# A nanobody on the helical face of a UPF0346 protein

The surface to picture is mostly helical, with acidic side chains set among hydrophobic ones, and it runs out into the loop at the end of the chain. It belongs to the UPF0346 protein CEF21_13365 from Bacillaceae, and a 115-residue nanobody covers it.

Target sequence: MKSFYHYLMKYRHPKPKDEISRFANHAYMDHSFPKYSDEYHEISDYLELNAGYMESMAVFDEAWDLYKAESNM

Starting nanobody: EVQLVESGGGLVQTGDSLRLSCAASGSDLSLYLAAWFRQAPGKQRELVARVLTSGITGYADFAKVRFTISRDTAKQTVYLQMSSLRPEDTAVYYCAVFRRGLEYWGQGTQVTVSS

This is the structural model for those sequences.
């Protein structure tokens, strides 16, 4: 199973048109992102404290919920 | 804490339609990503369809023509409308909801499609 970070990287796009694609682009450039974490609260805490690029935490919550739903395949 | 109860499964014939229902209690269903999964004997569980809190839907390739997920927040129920059923759709169908690292699952409802 891929980690959340690696799942999120599928949304990267050179011309992002939605919040998840913009999040993915910013996370890619964020060298301190916890790339191997599978813990919701660890990543949530990281983003709240360190990621000035987040448009809102709702964007992270949606990406996470999609990751969990699709990882149950 | 959310409790989910699926219903509407049963034995049907190839070509039939069937609507599955997933009744939610314990929390407001509109706050959750809702999804249907299925698992056939000897196979891994697979995502069938999901609906975001915004109402945007997504489907597995096998489902996108024949199945429709919907949500009725007034009834606190998620539906899976299945049409043109085939024997390969035979499985236990599970309802699940996801929010902020939490997930809740129903017990499943059996769908059996005979030729």
């Amino acid at each position: 199973m891929k980690s959340f970070y690696h799942y999120l990287m599928k949304y990267r796009h050179p011309k992002p048109k939605d919040e998840i694609s913009r999040f993915a682009n910013h996370a890619y450039m964020d060298h301190s992102f916890p790339k191997y974490s599978d813990e919701y609260h660890e990543i949530s805490d990281y983003l709240e404290l360190n990621a000035g690029y987040m448009e809102s935490m709702a964007v992270f919550d949606e990406a996470w919920d999609l990751y969990k739903a699709e990882s149950n395949m | 804490e959310v409790q989910l109860v699926e219903s509407g499964g049963g034995l049907v014939q190839t070509g039939d339609s069937l609507r599955l229902s997933c009744a939610a209690s314990g929390s407001d269903l509109s706050l959750y990503l809702a999804a249907w999964f299925r698992q056939a004997p000897g196979k891994q569980r697979e995502l069938v369809a999901r609906v975001l809190t915004s109402g945007i839907t997504g489907y597995a390739d096998f489902a996108k023509v024949r199945f429709t997920i919907s949500r009725d927040t007034a009834k606190q129920t998620v539906y899976l409308q299945m049409s043109s059923l085939r024997p390969e759709d035979t499985a236990v169908y599970y309802c699940a909801v996801f929010r902020r690292g939490l997930e809740y699952w129903g017990q499943g409802t059996q769908v059996t499609v005979s030729s």

Every structure and outcome here is computed, so however believable a binding effect looks, nobody has measured it. Numbering is sequential along each chain, with no antibody scheme. Each round makes swaps in the nanobody and is compared with the working design, the best so far.

## The middle of the patch

Round 1 is F98W. The binder's F98, in CDR3, rests against target D65, K68 and A69. The variant is far less likely to bind, by the model. No reliable pose emerges, perhaps because the larger ring lacks room.

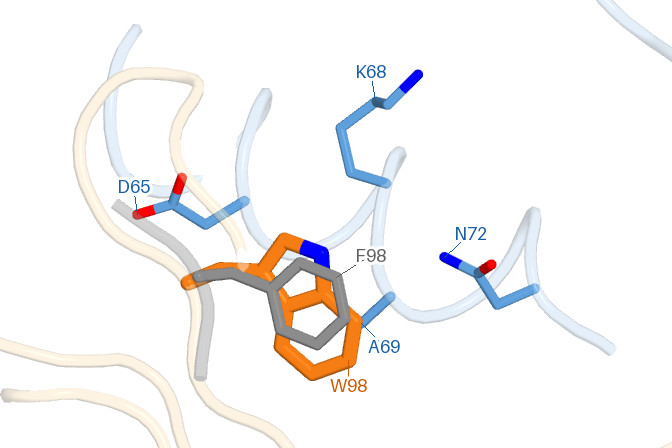
F98W near target D65, K68, A69 and N72, with the old side chain gray, the new one orange and target residues blue. Each close-up shows one of several predicted models, with close polar atoms joined by dashes; some don't hold up in repeat predictions, and the text doesn't count them.

Round 2, F98H, replaces the same phenylalanine with a smaller, polar ring. It underperforms badly in silico. Again the model cannot place the binder with confidence, so bulk alone does not explain this position.

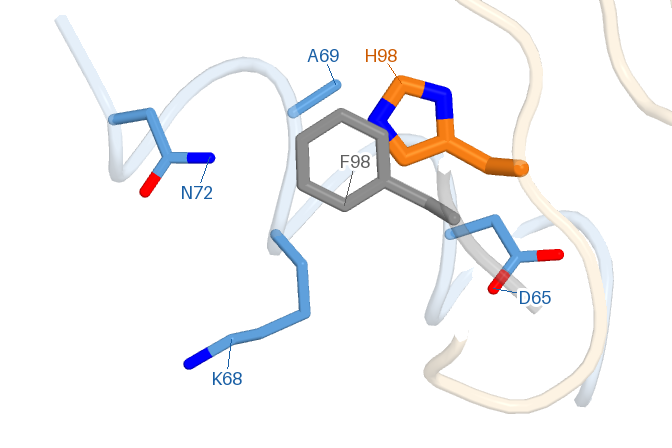
F98H beside target D65, K68, A69 and N72.

In round 3 we try L33F in CDR1, where leucine touches target D65 and L66. Predicted binding falls steeply. There is no dependable pose, and a rigid ring may fit poorly against the helix.

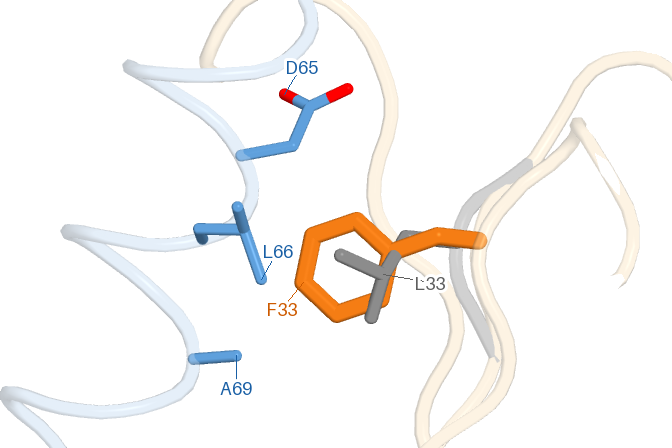
L33F laid onto the earlier design's pose, with target D65, L66 and A69.

## CDR2 and CDR3 along the helix

Round 4 combines R50I + R99N. R50, in CDR2, lies against target L66, while R99, in CDR3, only grazes D65. The pair underperforms in silico. I50 merely brushes L66 and A69, and N99 still grazes D65. Lost packing may matter, but either swap could be responsible.

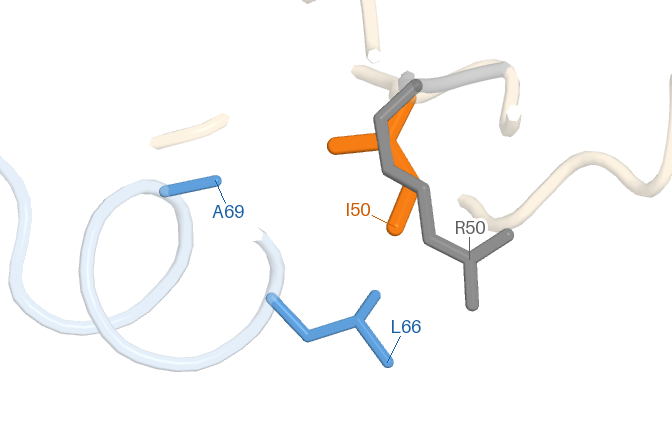
R50I with target L66 and A69.

Round 5 changes that lightly engaged arginine alone, with R99T. By the model, binding becomes less likely. Threonine also just skims D65, but the binder's R100 loses its packing on target Y40 and its salt bridge to D61. Position 99 may help position its neighbor.

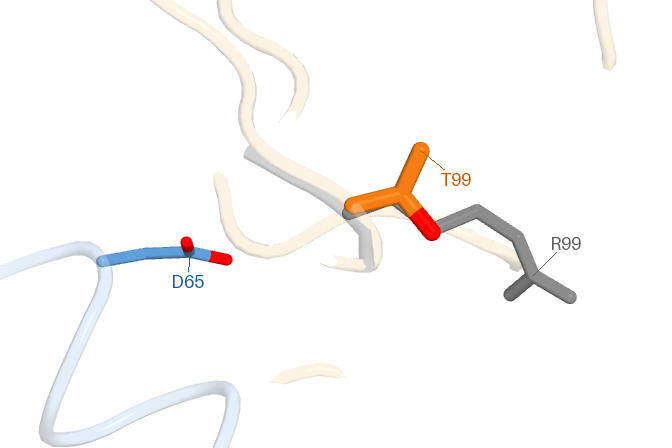
R99T near target D65, with the old binder laid onto the new pose.

Round 6 is L52H, at a CDR2 leucine that leans on target L66. It fares far worse in silico. No trustworthy pose is found; a polar ring may be a poor partner for that leucine.

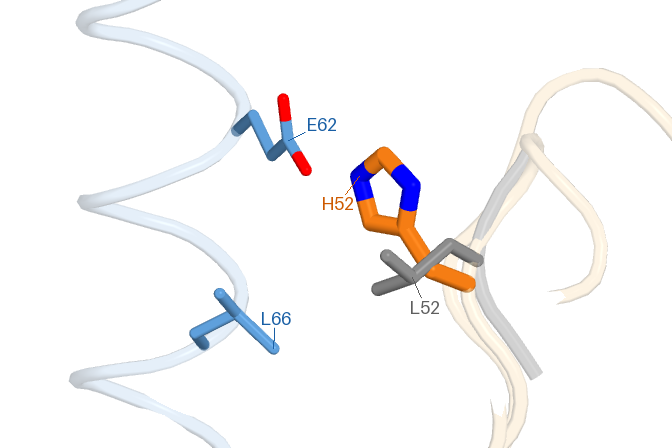
L52H beside target E62 and L66.

Round 7 brings R100K. This arginine lies against target Y40 and D61, forms a salt bridge with D61 and makes a backbone hydrogen bond to D65. The variant is less likely to bind, by the model. Lysine keeps everything except the salt bridge, suggesting that arginine's reach and forked tip matter beyond its charge.

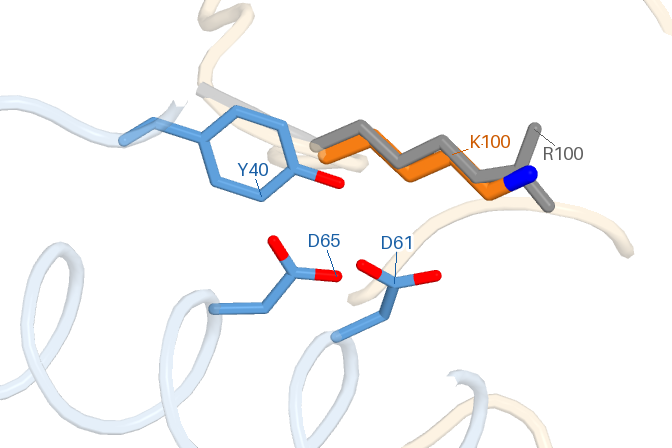
R100K with target Y40, D61 and D65.

Round 8 pairs L33I + L52I. Both leucines touch target L66, and L33 also meets D65. The design underperforms by a wide margin in silico and has no convincing pose. Branching near the backbone may spoil the fit, though we cannot say at which site.

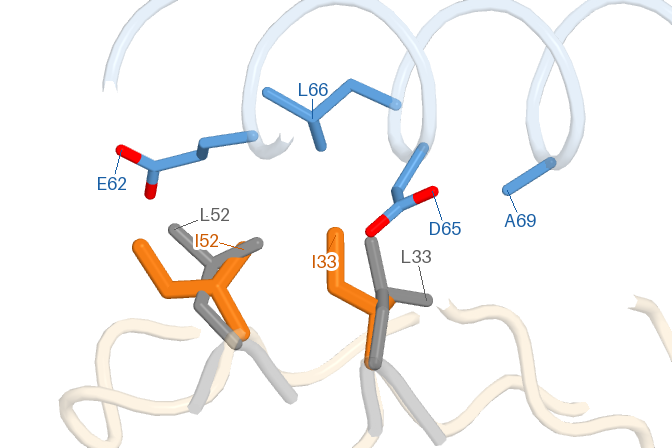
L33I + L52I among target E62, D65, L66 and A69.

Round 9, R100H, returns to the arginine that spans target Y40, D61 and D65. The model finds binding much less likely and settles on no pose. Shorter and mostly neutral, histidine probably cannot replace the bridge to D61.

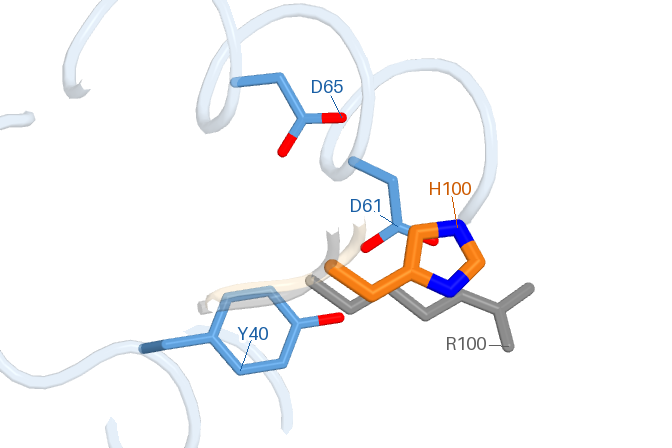
R100H with target Y40, D61 and D65.

Round 10 is L52P, again at the leucine resting on target L66. It strongly outperforms in silico and becomes the working design. Proline touches both E62 and L66, while the binder's R50 gains a salt bridge to E70 and its S54 a hydrogen bond to E62. The compact ring may shape CDR2 so that these neighbors reach their partners.

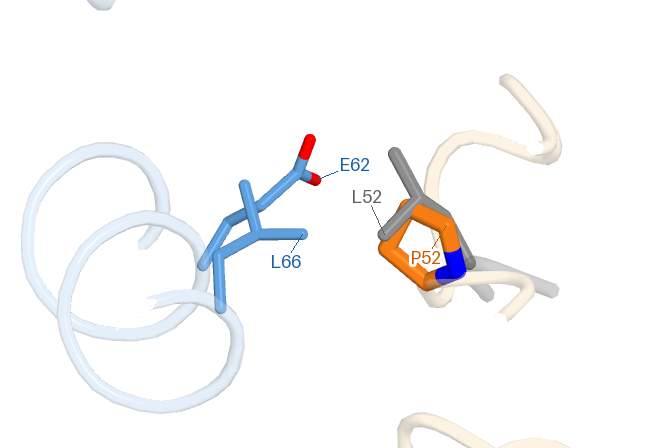
L52P against target E62 and L66.

## The edges of the patch

Round 11 tries S54T, on the serine now hydrogen-bonded to target E62. Binding is far less likely, by the model. Yet threonine keeps the bond, and the binder's L47 gains contact with target M73, so the contacts do not explain the drop.

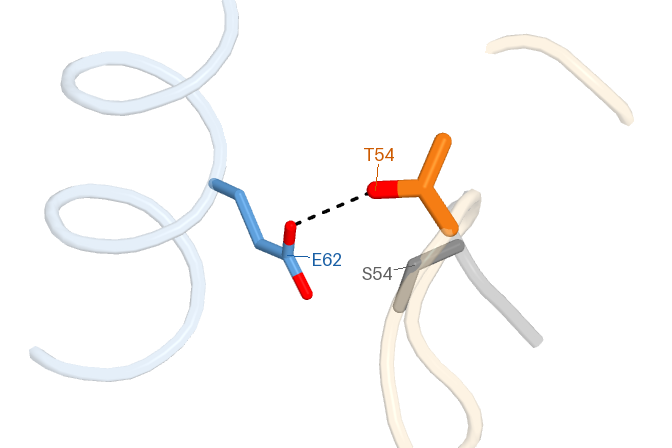
S54T next to target E62.

Round 12 is E103T, where a CDR3 glutamate brushes target K68 and N72. This one underperforms in silico. Threonine makes no lasting contact, and although L47 picks up M73, the framework's R45 loses its hydrogen bond to N72. That loss, or removing a negative charge near K68, may be the cost.

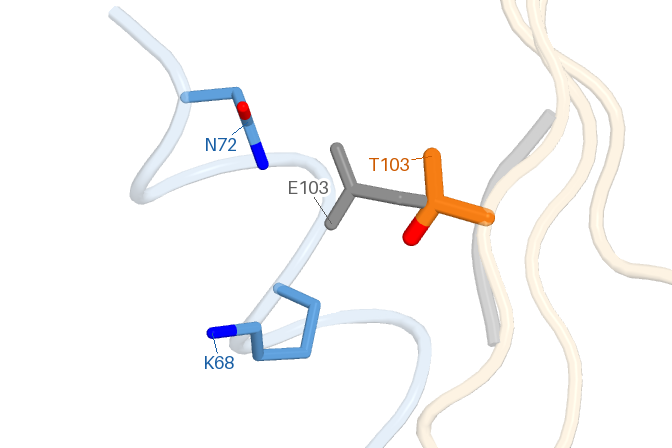
E103T near target K68 and N72.

Round 13 takes R99N on its own, at the arginine skimming target D65. Predicted binding drops sharply. Asparagine still grazes D65, but the pose shifts: the binder's L33 trades D65 for E62, F37 trades N72 for E70, and R45 moves its hydrogen bond from N72 to the backbone of A69. A light contact can apparently influence how the whole nanobody sits.

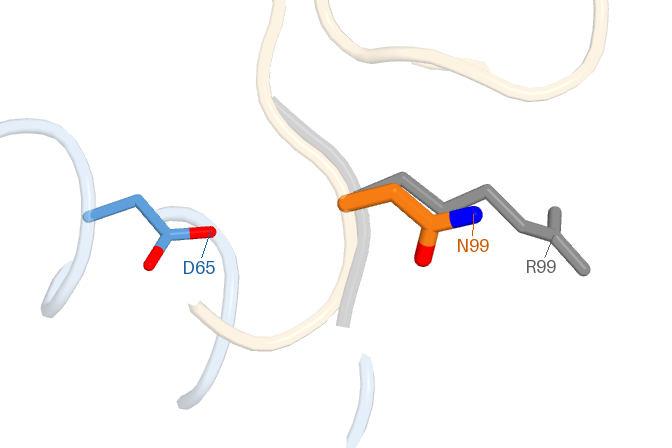
R99N near target D65, with the old binder laid onto the new pose.

Round 14, S54D, replaces the hydroxyl bonded to target E62. It heavily underperforms in silico. Aspartate puts a negative charge close to E62, and P52 loses its contact there, so repulsion is a likely contributor.

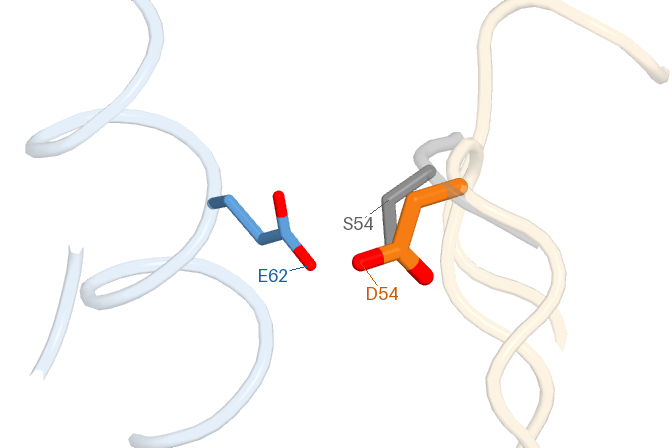
S54D next to target E62.

## CDR3 and its neighbors

Round 15 is G101V, at a glycine that only skirts target Y40, W64 and D65. The variant is more likely to bind, by the model, and we carry it forward. Valine nestles against Y40, and R100 gains a backbone hydrogen bond to W64. The side chain probably covers part of the tyrosine while steadying the loop.

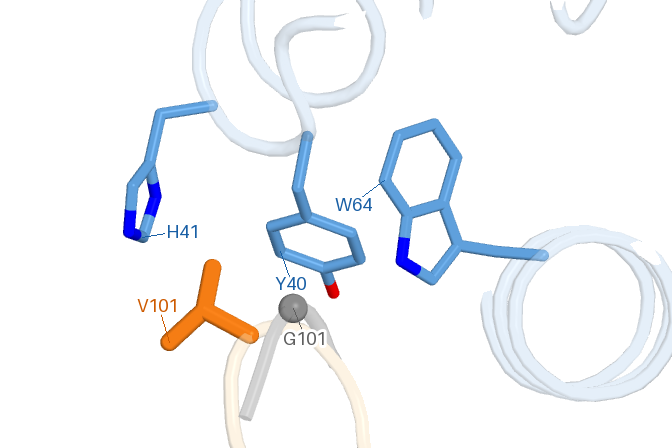
G101V with target Y40, H41 and W64.

Round 16 combines F98N + R99H. Here F98 rests on target K68 and A69, and R99 still grazes D65. The pair outperforms in silico and joins the working design. N98 hydrogen-bonds to the backbone of D65 and touches M73, while H99 lies against D61 and hydrogen-bonds to D65. Elsewhere L33 gains A69, F37 gains M73 and R45 bonds to the backbone of N72, though W105 leaves N72. The new polar contacts plausibly suit this acidic stretch, but neither swap can be credited alone.

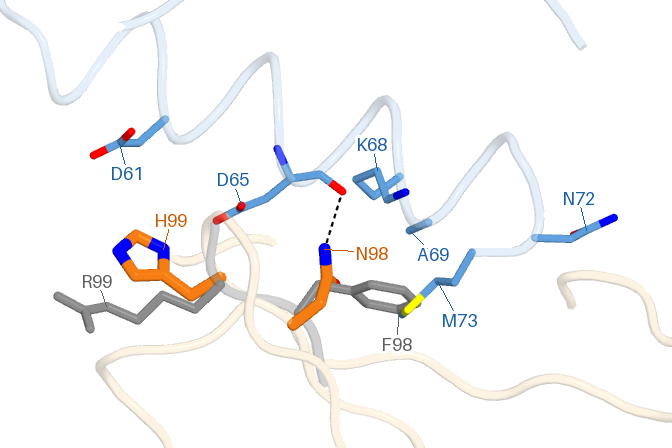
F98N + R99H among target D61, D65, K68, A69, N72 and M73.

Round 17 is S54N + R100I. S54 bonds to target E62. R100 now lies against Y40 and D61, with a hydrogen bond to the first, a salt bridge to the second and backbone bonds to W64 and D65. By the model, the pair is far less likely to bind, and no reliable pose remains. Isoleucine cannot make those polar side-chain contacts, though S54N may share the blame.

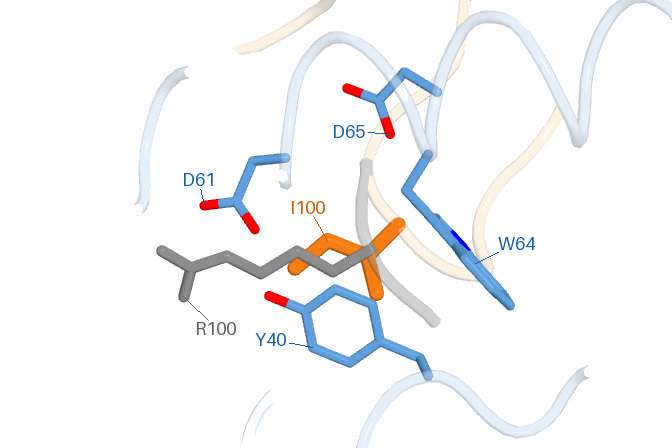
R100I with target Y40, D61, W64 and D65.

## The whole interface

The best design is the one from round 16, carrying L52P + F98N + R99H + G101V. It far outperforms the start in silico, with a confidently predicted interface.

Final nanobody: EVQLVESGGGLVQTGDSLRLSCAASGSDLSLYLAAWFRQAPGKQRELVARVPTSGITGYADFAKVRFTISRDTAKQTVYLQMSSLRPEDTAVYYCAVNHRVLEYWGQGTQVTVSS

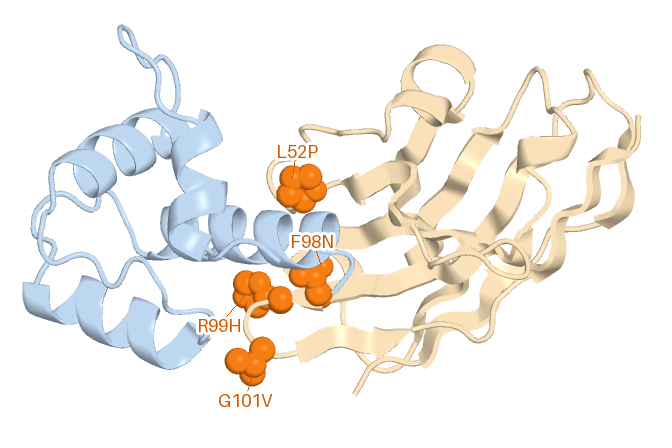
The final complex, with the target pale blue, the binder pale orange and side chains that differ from the start as orange spheres.

So what does this target want? Around its L66, the predictions favor leucine at binder position 33 and a compact proline at 52. Its acidic residues call for well-placed partners: arginine at 50 for E70, serine at 54 for E62 and arginine at 100 for D61. Valine at 101 suits Y40, and asparagine at 98 with histidine at 99, taken together, suits D65. The binder's F37, R45, L47, E103 and W105 cover the target's end, around N72 and M73.

The predictions argue against tryptophan or histidine at 98, phenylalanine at 33, histidine at 52, threonine or asparagine at 99, threonine at 103 and an acid facing E62. Even the conservative swaps S54T and R100K lower predicted binding, so keep that serine and that arginine.